A protein surface that mixes carboxylates, aromatic rings and aliphatic side chains poses an awkward problem: a partner must compensate the polar groups it strips of water while fitting closely against the nonpolar ones. The target here, a WD40 repeat domain-containing protein from Cyanophyceae, presents such a surface to a 94-residue minibinder.

Target sequence: MSNKGSSDLRLLLSTLVISGLVAGLAYWQLSQHWMPSPDQNAGSPLQTTTAKWQKIALAATLRGHQDEVNAIALSPDGNLLVSAGDDRRLHFWNLATGTALGQASGHTDWIYALVITPDGQTVISGSKDKTIKLWSVGDRQLQATLKGHRDFVNGLALSPDGRTLASASYDHTVKLWDVPSRQEITTLEDNGGIMLSVAISRDGRFLATGGVNKLIRIWDLPSRRLLRTLEGHTSDVNSLAFTPDSSQLVSGSDQDGIKVWDLTTGELQQQFGTEGGQVFSVAVSPEGSTLASGHGDQTVKLWSLSGQLLRTLKGHSGAVYSVVFGQDQLISASEDKTIKVWRLFPETP

Starting binder: MTNIERAARVLEFLIELGDEDLTTDMQKIPERKAKAVDESGGKKKTVWNRRSLRRLAYRLRERLEELGLEDDPEGQEILDFLDQMAKNPDQDDD

Co-folded model of the target and the binder:
Amino acid sequence: MSNKGSSDLRLLLSTLVISGLVAGLAYWQLSQHWMPSPDQNAGSPLQTTTAKWQKIALAATLRGHQDEVNAIALSPDGNLLVSAGDDRRLHFWNLATGTALGQASGHTDWIYALVITPDGQTVISGSKDKTIKLWSVGDRQLQATLKGHRDFVNGLALSPDGRTLASASYDHTVKLWDVPSRQEITTLEDNGGIMLSVAISRDGRFLATGGVNKLIRIWDLPSRRLLRTLEGHTSDVNSLAFTPDSSQLVSGSDQDGIKVWDLTTGELQQQFGTEGGQVFSVAVSPEGSTLASGHGDQTVKLWSLSGQLLRTLKGHSGAVYSVVFGQDQLISASEDKTIKVWRLFPETP
Amino acid sequence: MTNIERAARVLEFLIELGDEDLTTDMQKIPERKAKAVDESGGKKKTVWNRRSLRRLAYRLRERLEELGLEDDPEGQEILDFLDQMAKNPDQDDD
């Protein structure tokens, strides 16, 4: 314990400076989710967080697409939205103002999938033209085209470090790509037809794949080894989303609703949501308490993970093909050619 | 020709083809819903989801190719019916 007086103080001050930066980030994140002091009847933090999503309200409708909107992606800071669909263009939106920023062209057919890299600098799109395209956010310029799929690219997912891209295709395969080198790493074949959806867990361990064969496969992403096959859906698996803690998977199906699966055991934990027609898209809130689903009945539905219906959000006049969460917002895209932005409005003190 | 009439022809063809999965999926596509637009009492109409029709048409084309029937005139007519239904999902709504 040498230098106790002086060395310990300097080390403590250095630790406080570093901790100050971390505490500043934590304070900023806490201020985004700060709740009034709980009382006896406020319930658990999970109940309180679920209650905030029940107060979501329509804040904007974004118009400009010339045909149905198939896919949306939100930048990590929540300020940029990218959307794409049957008009074969990427549309860029400033969500703070609700205004269009511009468009990008290059795909020669419908666009089905979008993701944004974690650094917010690259958009990746998948299309019926059988290609994946990479675009710079800053100038909306095409940077690369990934070729290799033999049919429609319907689903995309990124690893949390942004280095691995998974793509699901009507060619009955899922491909993995190295984003920095823009090279295919491998092809995962599923013995059962069209692949519609992929998801990668936030911890980067798991890849989930699903499609027309009604099966969900869970892969160890680093080793590319199949871990499990989840059976139970009786219709096409349209959408997959992991919970943020990477402990559960949510699946949306064409005719048999929503299922929640435990990843450790592979067991089905919950099933619900058949009353809204097709489930085209599922998403889990950033805190993990709330599920959103986009439906063929033109609604967005909000659920607890135990299957309690919390809200039915009406307003679209066509099927809802994509939903995504931000920190304090939910965004939906529809066959009606519009995008709707649903926001949490803070209660007055 | 109405989309209900097209759907009947599509179903007959799928049954004759003997493909139970496509037949079942086609049977699930039409949904009867009240019109959402006015206060007229909400007459129900058949709603034809474009994405579901397009996916079924794609799967039917694959099936015809597997059977060596990609040039069969009846198969092509059925694919055209599905395409027309997807382009004009409200045709029964006159």

All structures and binding effects described here come from computation, not measurement. At the start, the binder engages the target mainly through its arginine-rich third helix. Each step mutates the running best, initially this design, and is compared with it.

The first step, D25R/D38A/R59L, ranks better. In binder helix 2, Asp25 sits near the like charge of target Asp236, whereas Arg25 forms a salt bridge with it. Binder position 38 has no steady contact before or after, and Leu59 in helix 3 keeps the old arginine's contact with target Ile194 but loses Val212. Turning repulsion into attraction is the likeliest benefit, although the mutations are not separated. All three are carried forward.

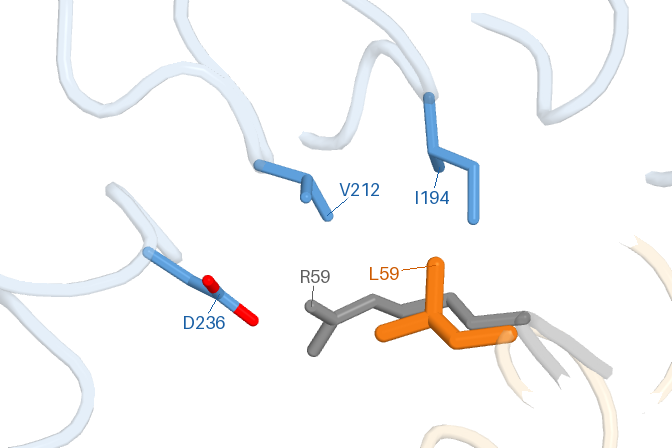
R59L beside target Ile194, Val212 and Asp236, with the old side chain in gray, the new one in orange and target residues in blue. Dashes in these pictures mark polar contacts in a single prediction; only those that persist from model to model count as bonds in the text.

With R50V, computed binding is about unchanged. Arg50 in binder helix 3 forms salt bridges with target Asp67, Glu68 and Asp86, and its backbone hydrogen-bonds to Glu335. In a shifted pose, valine gives up the bridges, keeps the backbone bond and rests against Glu335. The ion pairs may earn little more than they cost in desolvation. The running best stands.

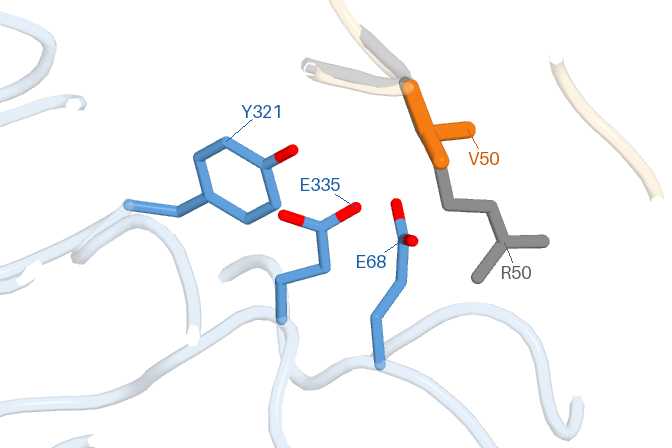
R50V near target Glu68, Tyr321 and Glu335, with the old binder laid onto the new pose.

R32K/N49Y/L59A ranks far lower. The binder's loop residue Asn49 lies against target Phe280 and hydrogen-bonds to Tyr321, while the larger tyrosine only grazes Gln278. Binder Ala59 no longer reaches target Ile194, and Lys32 loses the arginine's faint contact with target Gln298 and Ser317. The pose moves, breaking the backbone bond from binder Arg50 to target Glu335. A poor fit at position 49 is plausible, but the blame cannot be apportioned.

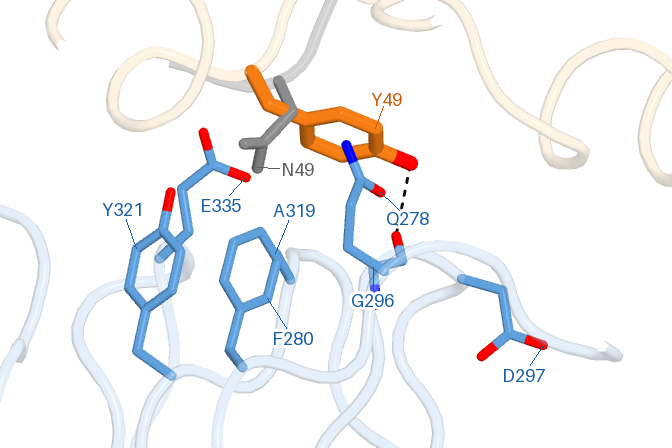
N49Y among target residues including Gln278, Phe280, Tyr321 and Glu335.

R25E is predicted to be harmful. The binder loses its salt bridge to target Asp236, and in the shifted pose the glutamate lies near another target carboxylate, Asp254. This single mutation supports the inference that the acidic patch prefers a positive charge at binder position 25.

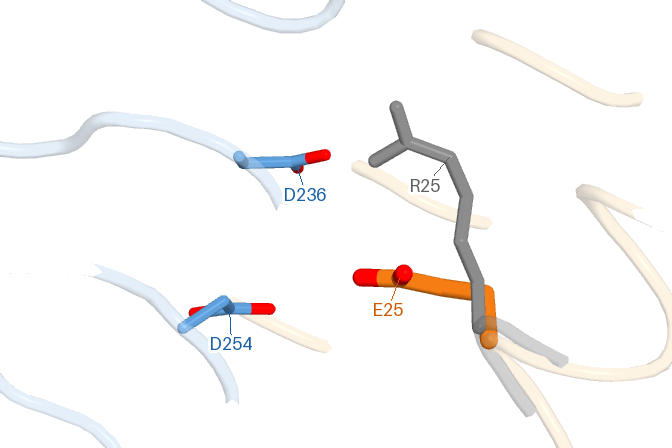
R25E with target Asp236 and Asp254, the old binder superimposed on the new pose.

The next step, R55N, sends computed binding down. Arg55 in binder helix 3 lies along target Leu196, pairs with Asp236 and Asp254, and hydrogen-bonds to Asn238. Asparagine trades these for a hydrogen bond to target Tyr170 as the pose shifts. The short, neutral amide probably lacks both the reach and the charge that suit this site.

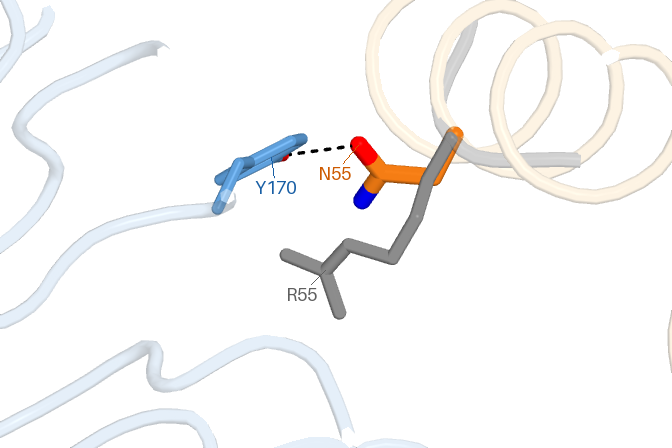
R55N beside target Tyr170, with the old binder laid onto the new pose.

R50Y ranks worse. Like valine, the binder's tyrosine forfeits the salt bridges and leans on target Glu335, but it also loses the backbone hydrogen bond to that residue. Since valine is tolerated, lost charge alone is an unlikely cause. The bulky ring may instead keep the start of helix 3 from seating well.

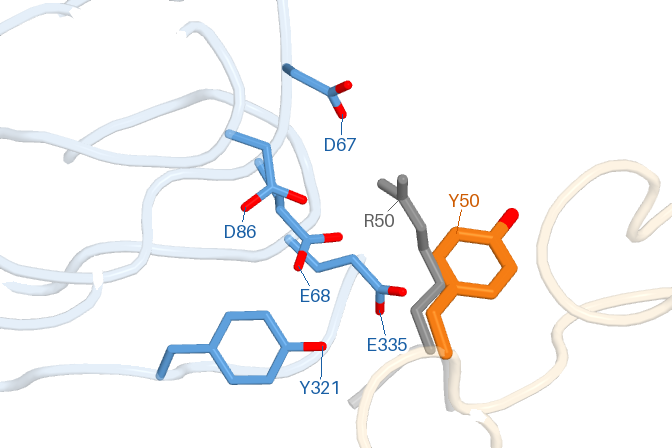
R50Y with target Asp67, Glu68, Asp86, Tyr321 and Glu335.

R50K ranks about level with the running best. Lysine retains the bridges to target Asp67 and Glu68, though not Asp86, along with the backbone bond to Glu335. The pose shifts, and binder Arg32 gains a salt bridge to target Asp254. A flexible cation appears to be an adequate substitute without offering an advantage, and Arg50 stays.

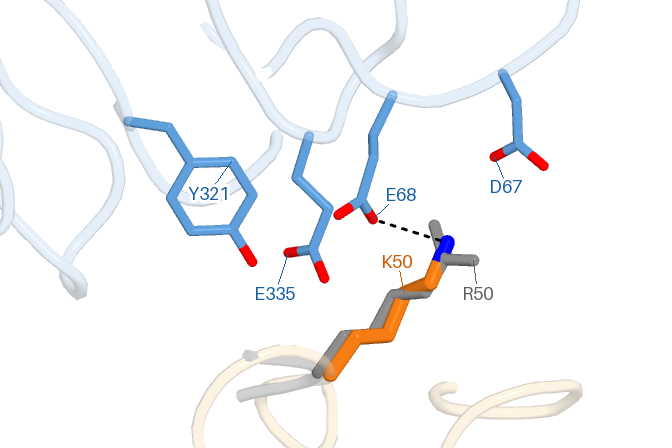
R50K near target Asp67, Glu68, Tyr321 and Glu335, the old binder superimposed on the new pose.

The combination R25K/R50S/L56F is predicted to be harmless but no improvement. Binder Lys25 preserves the bridge to target Asp236, consistent with charge being what matters there. Binder Ser50 replaces ion pairs with hydrogen bonds to target Glu68, Tyr321 and Glu335, keeping the backbone bond to Glu335, while neighboring Asn49 switches its hydrogen bond from target Tyr321 to Gln278. Neither side chain at binder position 56 steadily touches the target. None of these mutations is kept.

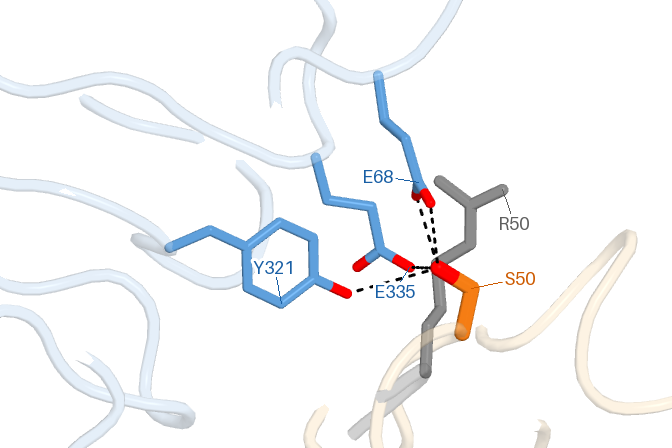
R50S with target Glu68, Tyr321 and Glu335, the old binder laid onto the new pose.

With P30I, computed binding goes up. Pro30 in binder helix 2 touches target Gln278, whereas Ile30, in a shifted pose, nestles against Leu12 and Leu16 of the target's N-terminal helix. Binder Ile4 also gains contact with target Asp8, Leu11 and Leu12. Burying aliphatic surface is a likely benefit, and replacing proline, which lacks a backbone NH, may also steady helix 2. This design becomes the running best.

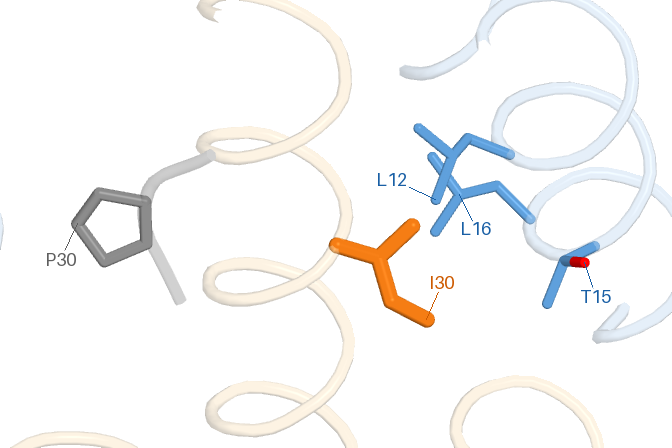
P30I beside target Leu12, Thr15 and Leu16, the old binder superimposed on the new pose.

E31D/K33L/K35H, all in binder helix 2, ranks lower. Beforehand, Glu31 rests on target Leu30, Lys33 on target Leu12, and Lys35 on target His33 while hydrogen-bonding to the backbone of target Glu275. Afterward, Asp31 and His35 merely brush the target, Leu33 has no steady partner, and binder Ile30 slips off target Leu16. The original side chains may supply useful reach and nonpolar surface through their methylene groups, although no single one is isolated.

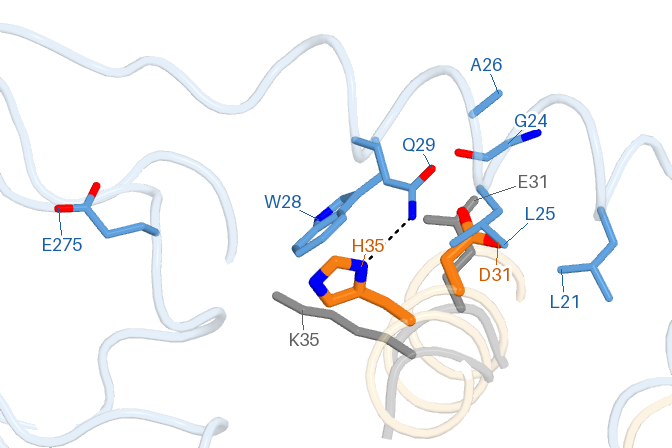
K35H and E31D with target residues including Leu21, Leu25, Trp28 and Glu275.

R54A leaves computed binding essentially where it was. Arg54 in binder helix 3 pairs with target Glu68 and Asp86 and lies against Trp110, which alanine scarcely reaches. New contacts from binder Val47 and Asn49 to target Glu335 may compensate. Binder Arg50 also loses its backbone bond to Glu335, so that bond is not always required. The running best keeps Arg54.

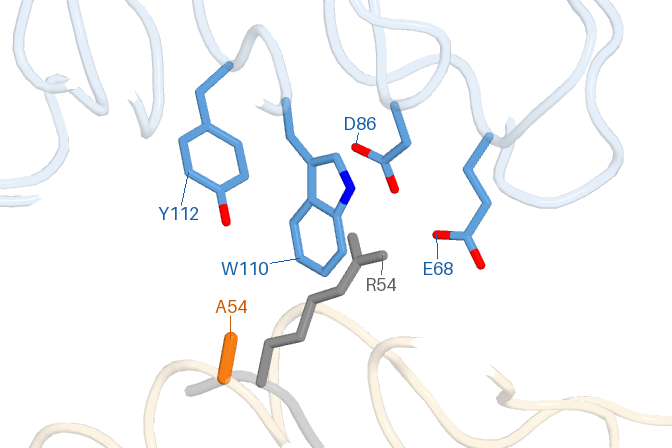
R54A near target Glu68, Asp86, Trp110 and Tyr112.

For R25F/G41Y/E62I, computed binding goes down sharply. Binder Phe25 only skims target Asp236 and Asp254 and cannot form a salt bridge. In the binder's loop, Tyr41 loses the backbone-to-backbone hydrogen bond that glycine makes with target Ser2, and in helix 3, Ile62 loses the glutamate's hydrogen bond to target His172. Each mutation removes a polar interaction, so any or all could contribute.

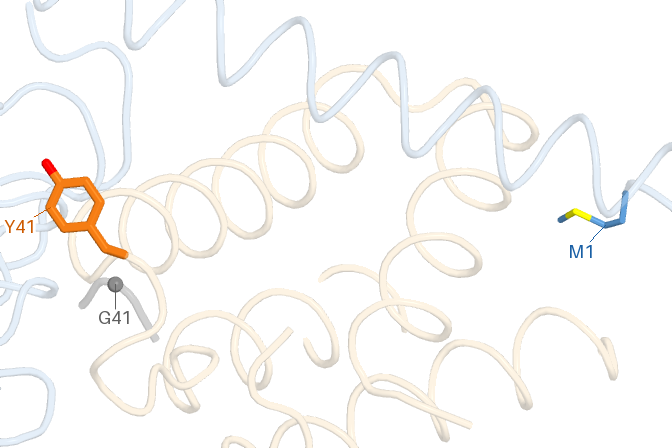
G41Y beside target Met1.

A34I/R51M/R54Y ranks worse. Binder Ile34 extends the alanine's contact with target Leu12 to Leu9, Leu13 and Leu16. Binder Met51 still lies against target Phe280 and Tyr321 but lacks the arginine's hydrogen bond to Asn70, while binder Tyr54 keeps target Trp110 and loses the salt bridges. Because position 54 tolerates alanine, its lost charge is a weak explanation. The missing Asn70 bond or crowding by Ile34 or Tyr54 could be responsible, as could the accompanying loss of the bond between binder Gly41 and target Ser2.

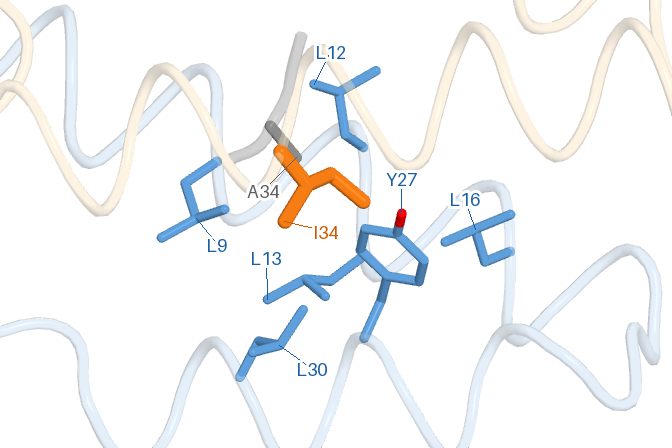
A34I among target residues including Leu9, Leu12, Leu13 and Leu16.

The best design overall carries D25R/P30I/D38A/R59L. It ranks far better than the start, and its interface is predicted with confidence.

Final binder: MTNIERAARVLEFLIELGDEDLTTRMQKIIERKAKAVAESGGKKKTVWNRRSLRRLAYLLRERLEELGLEDDPEGQEILDFLDQMAKNPDQDDD

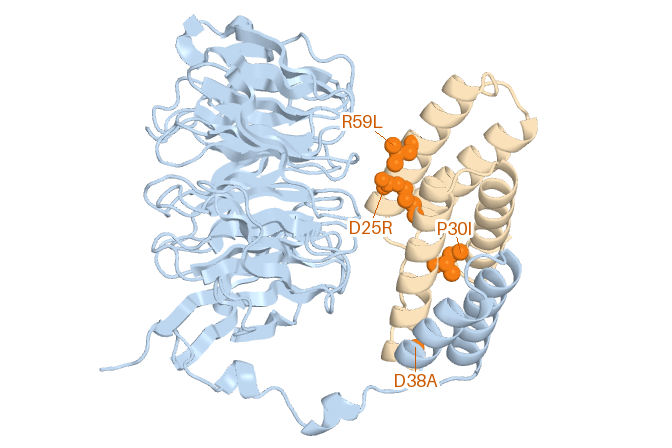
The whole final complex, with the target in pale blue, the binder in pale orange and the side chains that differ from the start as orange spheres.

The predictions favor a binder that answers the target's acidic loops with positive charge and its N-terminal helix with aliphatic surface. The clearest preferences are for arginine or lysine at binder position 25, facing target Asp236; arginine at 55, spanning target Asp236 and Asp254; and a nonpolar side chain such as isoleucine at 30, against target Leu12 and Leu16. Combined mutations suggest, less firmly, keeping long side chains at binder positions 31, 33 and 35, along with the hydrogen-bonding residues Gly41, Asn49, Arg51 and Glu62.

Not every modelled salt bridge matters: binder position 50 accepts valine or lysine, and 54 accepts alanine, each tested separately. The predictions disfavor an acid at 25, proline at 30, a bulky ring at 50 and a short neutral side chain at 55, as well as sets of mutations that exchange well-placed polar contacts for hydrophobic bulk.